# An antibody Fv against a DUF1318 domain-containing protein

Target, a DUF1318 domain-containing protein from Gammaproteobacteria: MKKFLVSTFIALLTLSSVTISTASHAQQMTLQQAMDQLQQAKANGWVGEQPNGYLGVVEQTATAQQIAERINEARRQEYTRIAEENDIAVADVELLAGKRAIERSASGHFIKVDGQWRKKP

Starting binder, an antibody Fv: VH: EVQLQQSGAELVRPGSSVKISCKGSGYDFTSYRTNWVKQRPGQGLEWIGQIKPKKGKTNYNGKFKGKATLTADKSSSTAYMQLSSLTSEDSAVYFCASSNKETGHAMEFWGQGTSVTVSS VL: DIVLTQSPASLTVSLGQRATISCRASESVELLDITFMHWYQQKPGQPPKLLIYRASILESGIPARFSGSGSRTDFTLTINPVEADDVATYYCQQSKDKPLTFGGGTKLEIK

A model of the two together, with the target as the first chain:
């Protein structure tokens, strides 16, 4: 069950349905908008997965930065929840999630290896 | 320097109770769990239970429910274990040991041990 | 309860040789790719001392001649080379499930 939670957690970050009510300013991307754009952002080489469990910005654009920021905020909250549920350090959840995210990245998407961005074979 | 200082040896009669203290210093007492471990002469190690001092939550090995009672005083950074209804089977050295999430709950710091002898 | 079985119960080695101690768990001690197996050294009249945590991570202040390996249910503590100061009893211990449990111990002696 608990190993299943990490796989479900990664899928849930891509499937979050929390409705952000009204007060969003037009200038900021919502979590739902970032999630909807994530696969295209990866395919375009704008963002990539890192061993630390968080998206990094590969191509420095405002859109890439907003996508990474919103997704990473949601990921941090989920990593904290998982760590608390399982009585383990948040850093351990982050590293596991990063390892899984890199393993699951599609060929041609950027991943960070030894501090450098590379396209996954 | 991290230190766990336990109270001194106890010589007690059957049927009585004893309370052992474990004072921690050199670390954040409330961010660690305090474990208690029994070792009879020439024998292995047996986990009795643990206490999380922040809220006082305890977990016991089922073998020691009703025998051991764990408490803690955050203000003095001291954990306590009371053993009740003592018999000769309770004659042992008792250790306190501190653990946290960072080591996967390994018992990183240990007290010097408290010898309890139950004799008629 | 997770039962830990150590082997051998006692071990005699020459100075400078390799000592290998095995610990087998009755069920996996892994959770979220973290291994909750630890190794302790205990000399007579002393408390246990942590050597290795999470199967393979060396505790601060422990000499590099101690190492740990293994996963899920099968774990090994290796001392190489063995020195006179290593005469002690060694215990494995799991922290994955309560009650926390120890192996039965392995006495290391020098011939």
């Amino acid at each position: 069950m608990k190993k299943f939670l990490v796989s479900t957690f990664i899928a849930l970050l891509t499937l979050s349905s929390v409705t952000i009510s009204t007060a969003s300013h037009a200038q900021q991307m919502t979590l739902q908008q970032a999630m909807d754009q994530l696969q295209q952002a990866k395919a375009n080489g704008w963002v990539g997965e890192q061993p630390n469990g968080y998206l990094g910005v590969v191509e420095q654009t405002a859109t890439a930065q907003q996508i990474a920021e919103r997704i990473n905020e949601a990921r941090r909250q989920e990593y904290t929840r998982i760590a608390e549920e399982n009585d383990i350090a948040v850093a351990d959840v982050e590293l596991l999630a990063g390892k899984r995210a890199i393993e699951r990245s599609a060929s041609g998407h950027f991943i960070k290896v030894d501090g450098q961005w590379r396209k996954k074979p | 320097e991290v230190q766990l200082q336990q109270s001194g040896a106890e010589l007690v009669r059957p049927g009585s109770s004893v309370k052992i203290s474990c004072k921690g210093s050199g670390y954040d007492f409330t961010s660690y769990r305090t474990n208690w471990v029994k070792q009879r002469p020439g024998q292995g190690l047996e986990w009795i239970g643990q206490i999380k001092p922040k809220k006082g939550k305890t977990n016991y090995n089922g073998k020691f429910k009703g025998k051991a009672t764990l408490t803690a005083d955050k203000s003095s950074s001291t954990a306590y274990m009371q053993l009740s209804s003592l018999t000769s089977e309770d004659s042992a050295v008792y250790f306190c040991a501190s653990s946290n999430k960072e080591t996967g709950h390994a018992m990183e710091f240990w007290g010097q041990g408290t010898s309890v002898t139950v004799s008629s | 309860d997770i039962v830990l079985t150590q082997s051998p119960a006692s071990l005699t080695v020459s100075l400078g040789q390799r000592a290998t101690i095995s610990c087998r768990a009755s069920e996996s001690v892994e959770l979220l790719d973290i291994t909750f197996m630890h190794w302790y050294q205990q000399k007579p009249g002393q408390p246990p001392k942590l050597l290795i945590y999470r199967a393979s991570i060396l505790e601060s202040g422990i000499p590099a001649r101690f190492s740990g390996s293994g996963s899920r249910t099968d774990f090994t503590l290796t001392i190489n080379p063995v020195e006179a100061d290593d005469v002690a009893t060694y215990y494995c211990q799991q922290s994955k499930d309560k009650p926390l449990t120890f192996g039965g111990g392995t006495k290391l002696e020098i011939k």

The site centers on the target's loop at D87 and I88, with helical N86, D92, L96 and R100 alongside and K2 nearby. Binder residues carry H: or L: for the heavy or light chain, numbered sequentially along each, while target residues have no prefix. All structures and binding effects here are computed, not observed.

Each step is made on the running best and compared with it, beginning with the starting binder.

## The light chain around D92

Step 1. L:I34 packs against I88 and D92, and L:R54 forms a salt bridge with D92. What is the impact of L:I34V/L:R54H on binding strength?

Prediction: Binding strength decreases sharply, and no reliable pose emerges. Histidine is shorter than arginine and mostly neutral, so losing the bridge to D92 is a plausible cause.

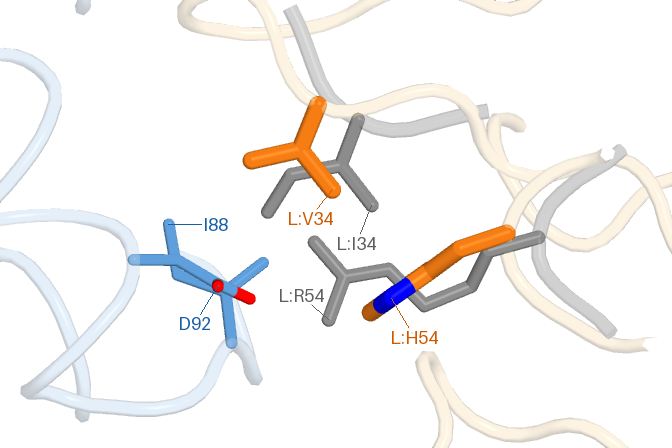
L:I34V/L:R54H beside I88 and D92, with old side chains gray, new ones orange and target residues blue. In every panel, a dashed line is a polar contact in that particular model; the discussion ignores those that don't recur across predictions.

Step 2. L:L31 rests against K2 and N86, while L:R54 pairs with D92. With L:L31I/L:R54T, would the binder hold the target more firmly?

Prediction: No, far less firmly. The binder cannot be placed with confidence. Threonine has neither arginine's reach nor its charge, though the branched isoleucine may also contribute.

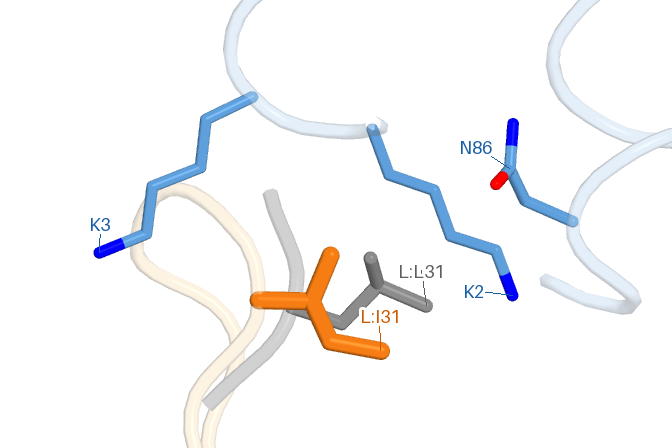
L:L31I near K2, K3 and N86, with the variant laid onto the earlier design's pose.

Step 3. H:R33 forms a salt bridge with D87, as L:R54 does with D92. Does H:R33N/L:R54Y strengthen, weaken or preserve binding?

Prediction: It weakens binding greatly, by this estimate, leaving the pose uncertain. Both aspartates lose an arginine partner, which suggests that this acidic patch needs positive charge opposite it.

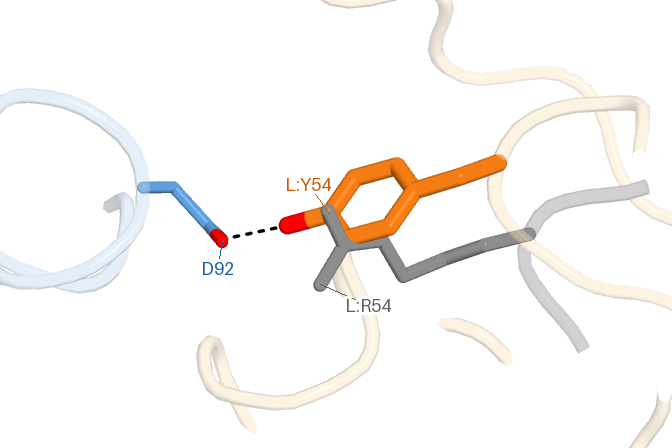
L:R54Y beside D92.

## CDR-L1 and the surface from N86 to R100

Step 4. L:L32 lies against N86 and L96, and L:D33 touches L96 and pairs with R100. Does the L:L32F/L:D33L variant lose affinity?

Prediction: Yes, much affinity is lost, and the model settles on no convincing pose. Phenylalanine may fit poorly in leucine's space, and the new leucine offers no charge to the basic residues nearby.

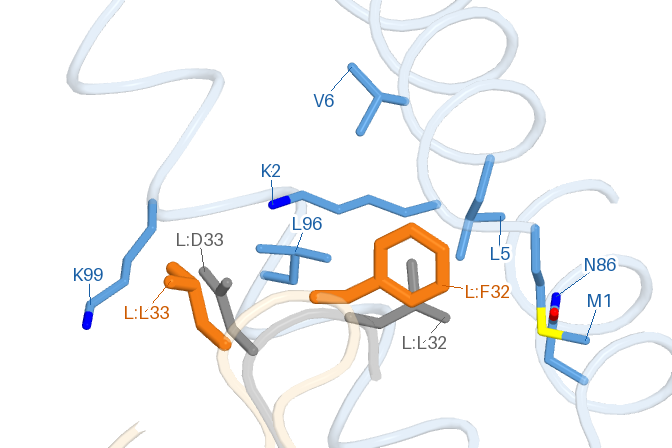
L:L32F/L:D33L among L5, V6, N86, L96 and K99.

Step 5. H:R33 pairs with D87, and L:L32 contacts N86 and L96. Is binding lost with H:R33I/L:L32N?

Prediction: Yes, binding declines steeply, with no dependable pose. Isoleucine cannot form a salt bridge, and polar asparagine is a poor match for L96, so either mutation could be responsible.

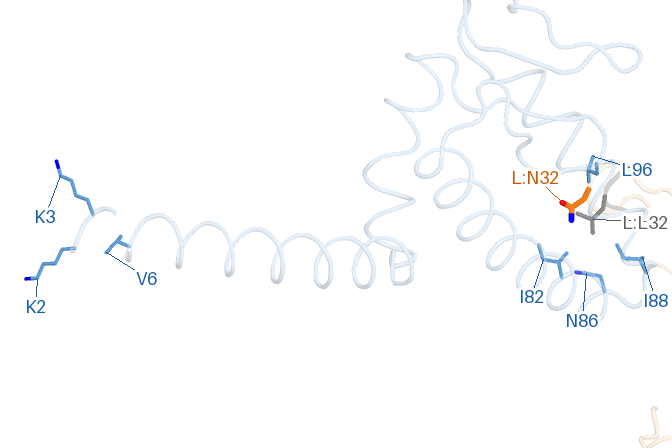
L:L32N near I82, N86, I88 and L96.

Step 6. L:L31 touches K2 and N86, and L:F36 packs against I88. Does L:L31R/L:F36M damage the interface?

Prediction: No, it likely benefits binding, and this variant becomes the running best. L:R31 keeps the contact with N86 but not K2, L:M36 only grazes D87 and I88, and L:L32 loses touch with L96. These contacts do not explain the gain, and neither mutation can be credited alone.

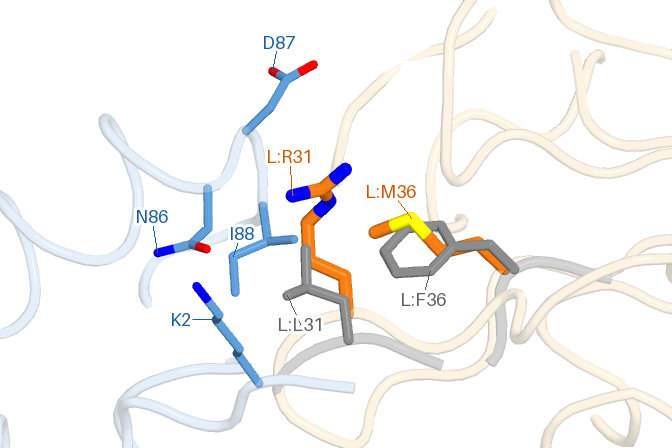
L:L31R/L:F36M beside K2, N86, D87 and I88.

Step 7. L:R31 now rests on N86, while L:D33 contacts L96 and pairs with R100. How does L:R31N/L:D33W affect binding strength?

Prediction: Binding strength drops a long way, and the pose is unresolved. Tryptophan replaces a small acid with a bulky neutral ring, which may crowd L96. Asparagine may also be too short to stand in for arginine.

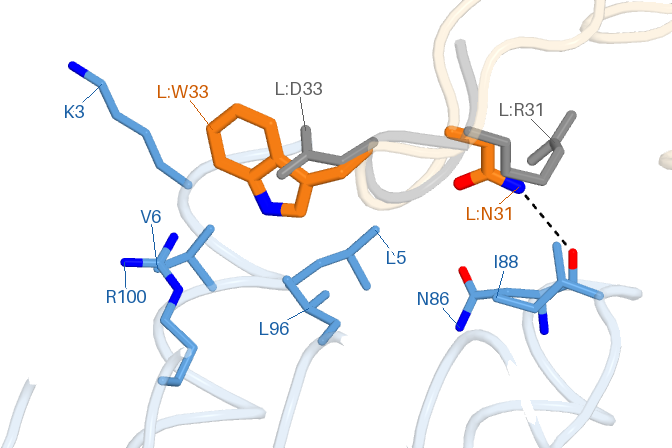
L:R31N/L:D33W near N86, I88, L96 and R100.

Step 8. L:L32 sits against N86 and I88, and L:I34 against I88 and D92. Would L:L32T/L:I34R give a firmer hold?

Prediction: No, a much looser one, without a trustworthy pose. Arginine might seem a natural partner for D92, but both mutations remove hydrophobic cover from I88, which may matter more.

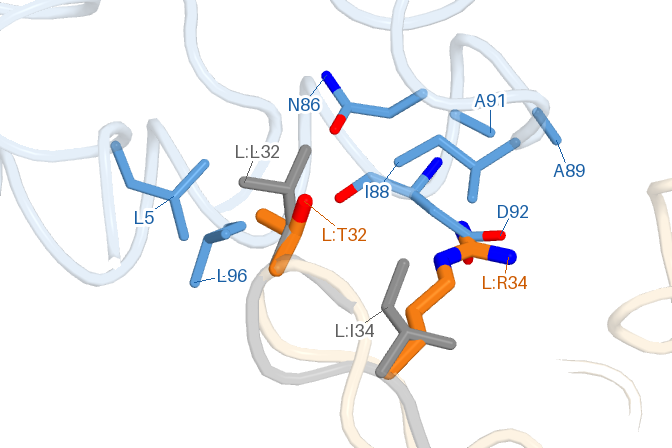
L:L32T/L:I34R near N86, I88, D92 and L96, with the variant laid onto the earlier design's pose.

Step 9. H:E102 only brushes A89, whereas L:L32 packs against N86 and I88. Is H:E102K/L:L32Q likely to strengthen, weaken or preserve binding?

Prediction: It weakens binding severely, by this estimate, and the binder's placement is uncertain. A polar amide beside I88 is the more obvious suspect, but the charge reversal cannot be ruled out.

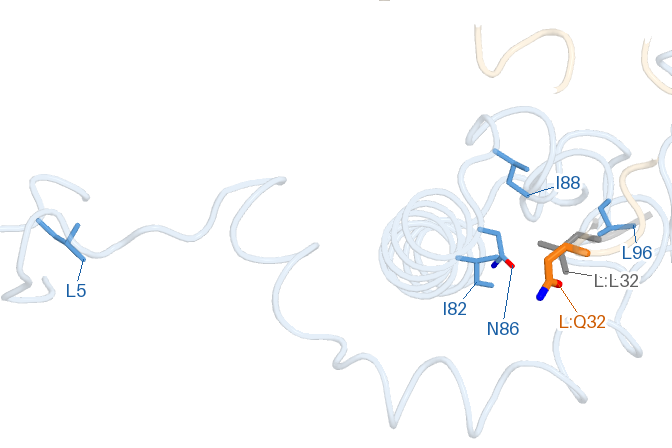
L:L32Q near I82, N86, I88 and L96.

Step 10. L:L32 contacts N86 and I88, and L:D33 meets L96 and R100. Does the L:L32S/L:D33E variant lose affinity?

Prediction: Yes, a great deal is lost. L:S32 forms a hydrogen bond with N86, and L:E33 keeps both the L96 contact and the R100 salt bridge. With the acid's contacts preserved, the likely lesson is that a hydrogen bond does not make up for leucine's packing.

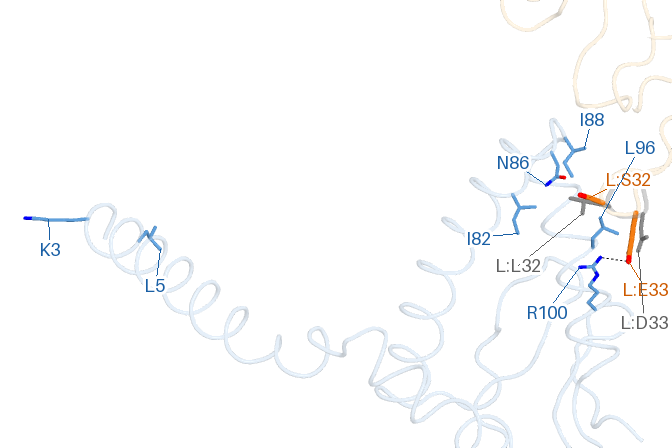
L:L32S/L:D33E beside N86, I88, L96 and R100.

Step 11. L:L32 lies on N86 and I88, while L:M36 lightly touches D87 and I88. Is binding lost with L:L32V/L:M36K?

Prediction: Yes, binding falls sharply, and no credible pose is found. Valine is hydrophobic but may lack leucine's reach, while lysine could bring a charge too close to I88.

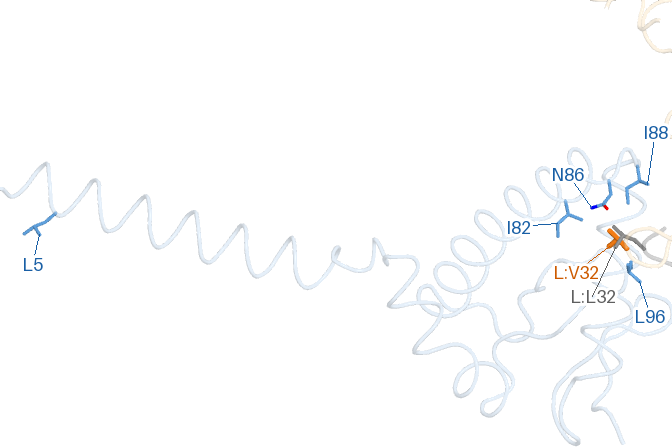
L:L32V near I82, N86, I88 and L96.

Step 12. L:L32 and L:I34 both pack against I88, and touch N86 and D92 respectively. Does L:L32R/L:I34Y damage the interface?

Prediction: Yes, binding likely suffers badly, with the pose left in doubt. Both replacements are larger and more polar, and the space around I88 may not accommodate them.

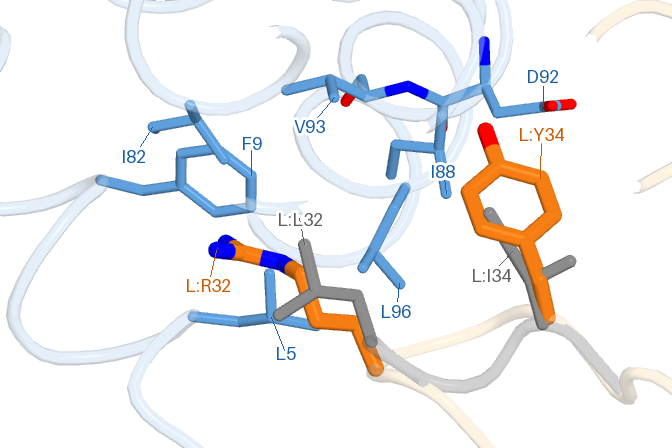
L:L32R/L:I34Y near I82, I88, D92 and L96, with the variant laid onto the earlier design's pose.

## CDR-H3 and CDR-L1 at the D87 loop

Step 13. H:K101 lies along D87, I88 and A89, and L:I34 contacts I88 and D92. What does H:K101R/L:I34Y do to binding strength?

Prediction: Binding strength decreases greatly, and the model offers no reliable pose. Arginine preserves lysine's charge, so suspicion falls on the bulky tyrosine, which step 12 also contains.

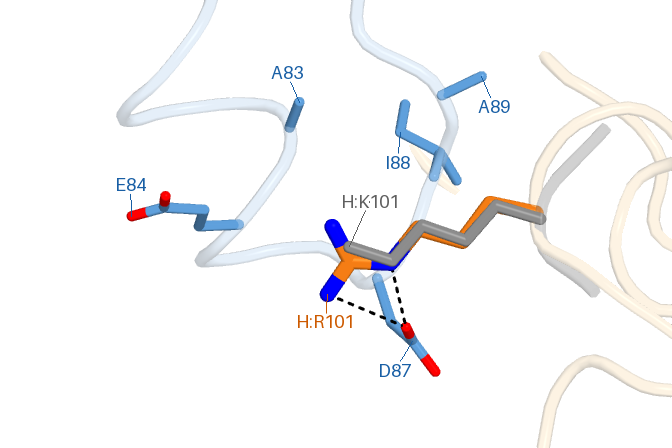
H:K101R near E84, D87, I88 and A89.

Step 14. H:K101 rests on the loop from D87 to A89, and L:L32 on N86 and I88. With H:K101R/L:L32D, would the binder hold on more firmly?

Prediction: No, far less firmly, and its position is unclear. Aspartate puts negative charge against hydrophobic I88 and near an already acidic patch, making it the likelier cause.

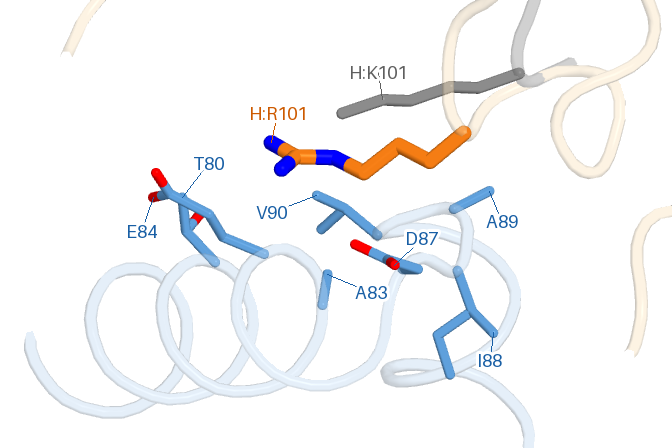
H:K101R beside A83, E84, D87, I88 and A89.

Step 15. L:R31 contacts N86, and L:M36 skims D87 and I88. Would you estimate that L:R31Q/L:M36P strengthens, weakens or preserves binding?

Prediction: It weakens binding drastically, and no convincing pose remains. Proline could distort the backbone at the end of CDR-L1, while glutamine removes a positive charge.

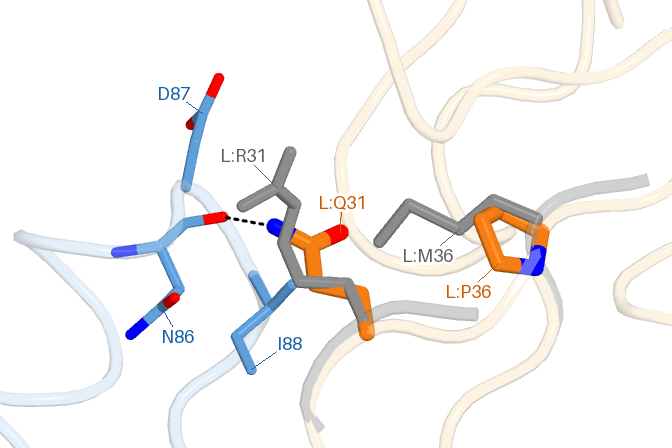
L:R31Q/L:M36P near N86, D87 and I88.

Step 16. H:K101 packs against D87, I88 and A89, and L:I34 against I88 and D92. Does the H:K101R/L:I34V variant lose affinity?

Prediction: No, it gains affinity and becomes the running best. H:R101 keeps the loop contacts and adds salt bridges with E84 and D87. L:V34 still meets I88 and D92, although L:D33 loses its bridge to R100.

Arginine's broad charged group plausibly drives the gain, but the mutations are not tested separately. Since each can be tolerated, their partners in steps 1, 13 and 14 look more responsible for those predicted losses.

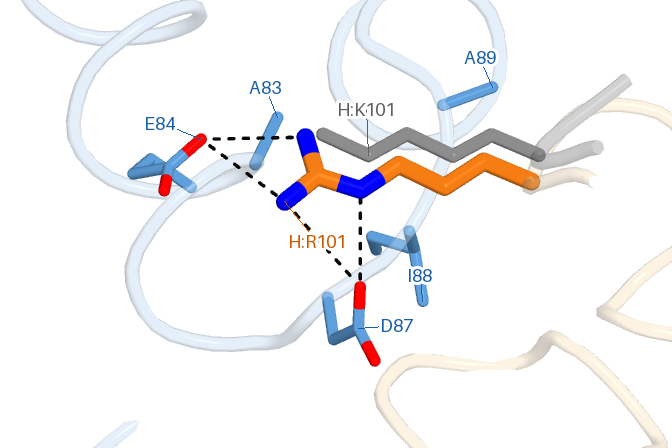
H:K101R with E84, D87, I88 and A89.

## The rim of the interface

Step 17. Neither H:K57 in CDR-H2 nor L:E30 in CDR-L1 makes lasting contact with the target. Is binding lost with H:K57E/L:E30I?

Prediction: No, binding improves, and the variant becomes the running best. Neither new residue touches the target consistently, but L:D33 gains a salt bridge with K99. An indirect effect on loop position or charge is possible, though the cause is unclear.

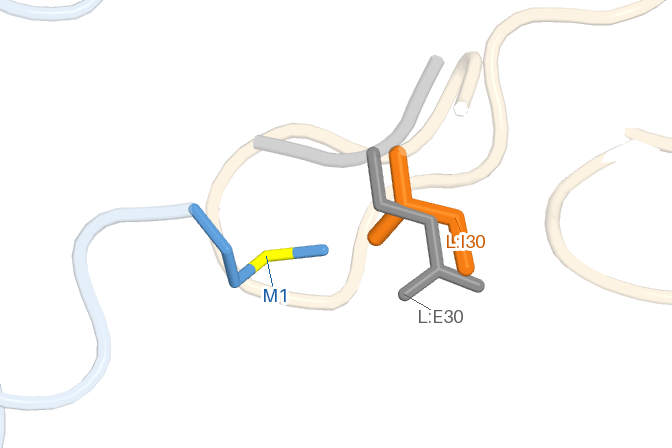
L:E30I near the target's M1.

## The whole interface

The best design overall comes from step 17 and carries H:K57E/H:K101R/L:E30I/L:L31R/L:I34V/L:F36M. It is predicted to bind far better than the starting binder, and its interface is modelled with moderate confidence.

Final sequence: VH: EVQLQQSGAELVRPGSSVKISCKGSGYDFTSYRTNWVKQRPGQGLEWIGQIKPKKGETNYNGKFKGKATLTADKSSSTAYMQLSSLTSEDSAVYFCASSNRETGHAMEFWGQGTSVTVSS VL: DIVLTQSPASLTVSLGQRATISCRASESVIRLDVTMMHWYQQKPGQPPKLLIYRASILESGIPARFSGSGSRTDFTLTINPVEADDVATYYCQQSKDKPLTFGGGTKLEIK

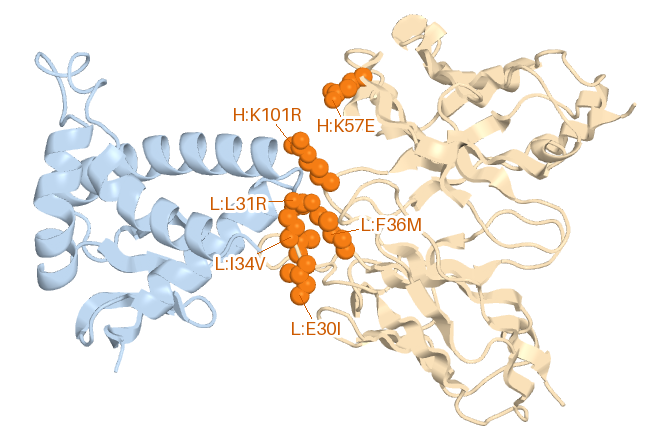
The final complex, with the target pale blue, the binder pale orange and side chains that differ from the start shown as orange spheres.

## What this target wants from a binder

The predictions favor positive charge opposite the acidic residues: H:R33 at D87, H:R101 at E84 and D87, and L:R54 at D92. H:H105 adds hydrogen bonding to D87, including its backbone.

Around I88, they favor aliphatic side chains of modest size. L:L32 packs against N86, I88 and L96 in the final design, and every variant replacing it fares far worse. Isoleucine or valine suits L:34. The favored design also has arginine at L:31 against N86, methionine at L:36, and aspartate at L:33, which rests on L96 and pairs with K99 or, in earlier designs, R100.

Because every step changes two residues, warnings about single positions remain inferences. The predictions argue against removing the arginines at H:33 and L:54, replacing L:L32, placing large hydrophobic residues at L:33, using tyrosine or arginine at L:34, and putting lysine or proline at L:36.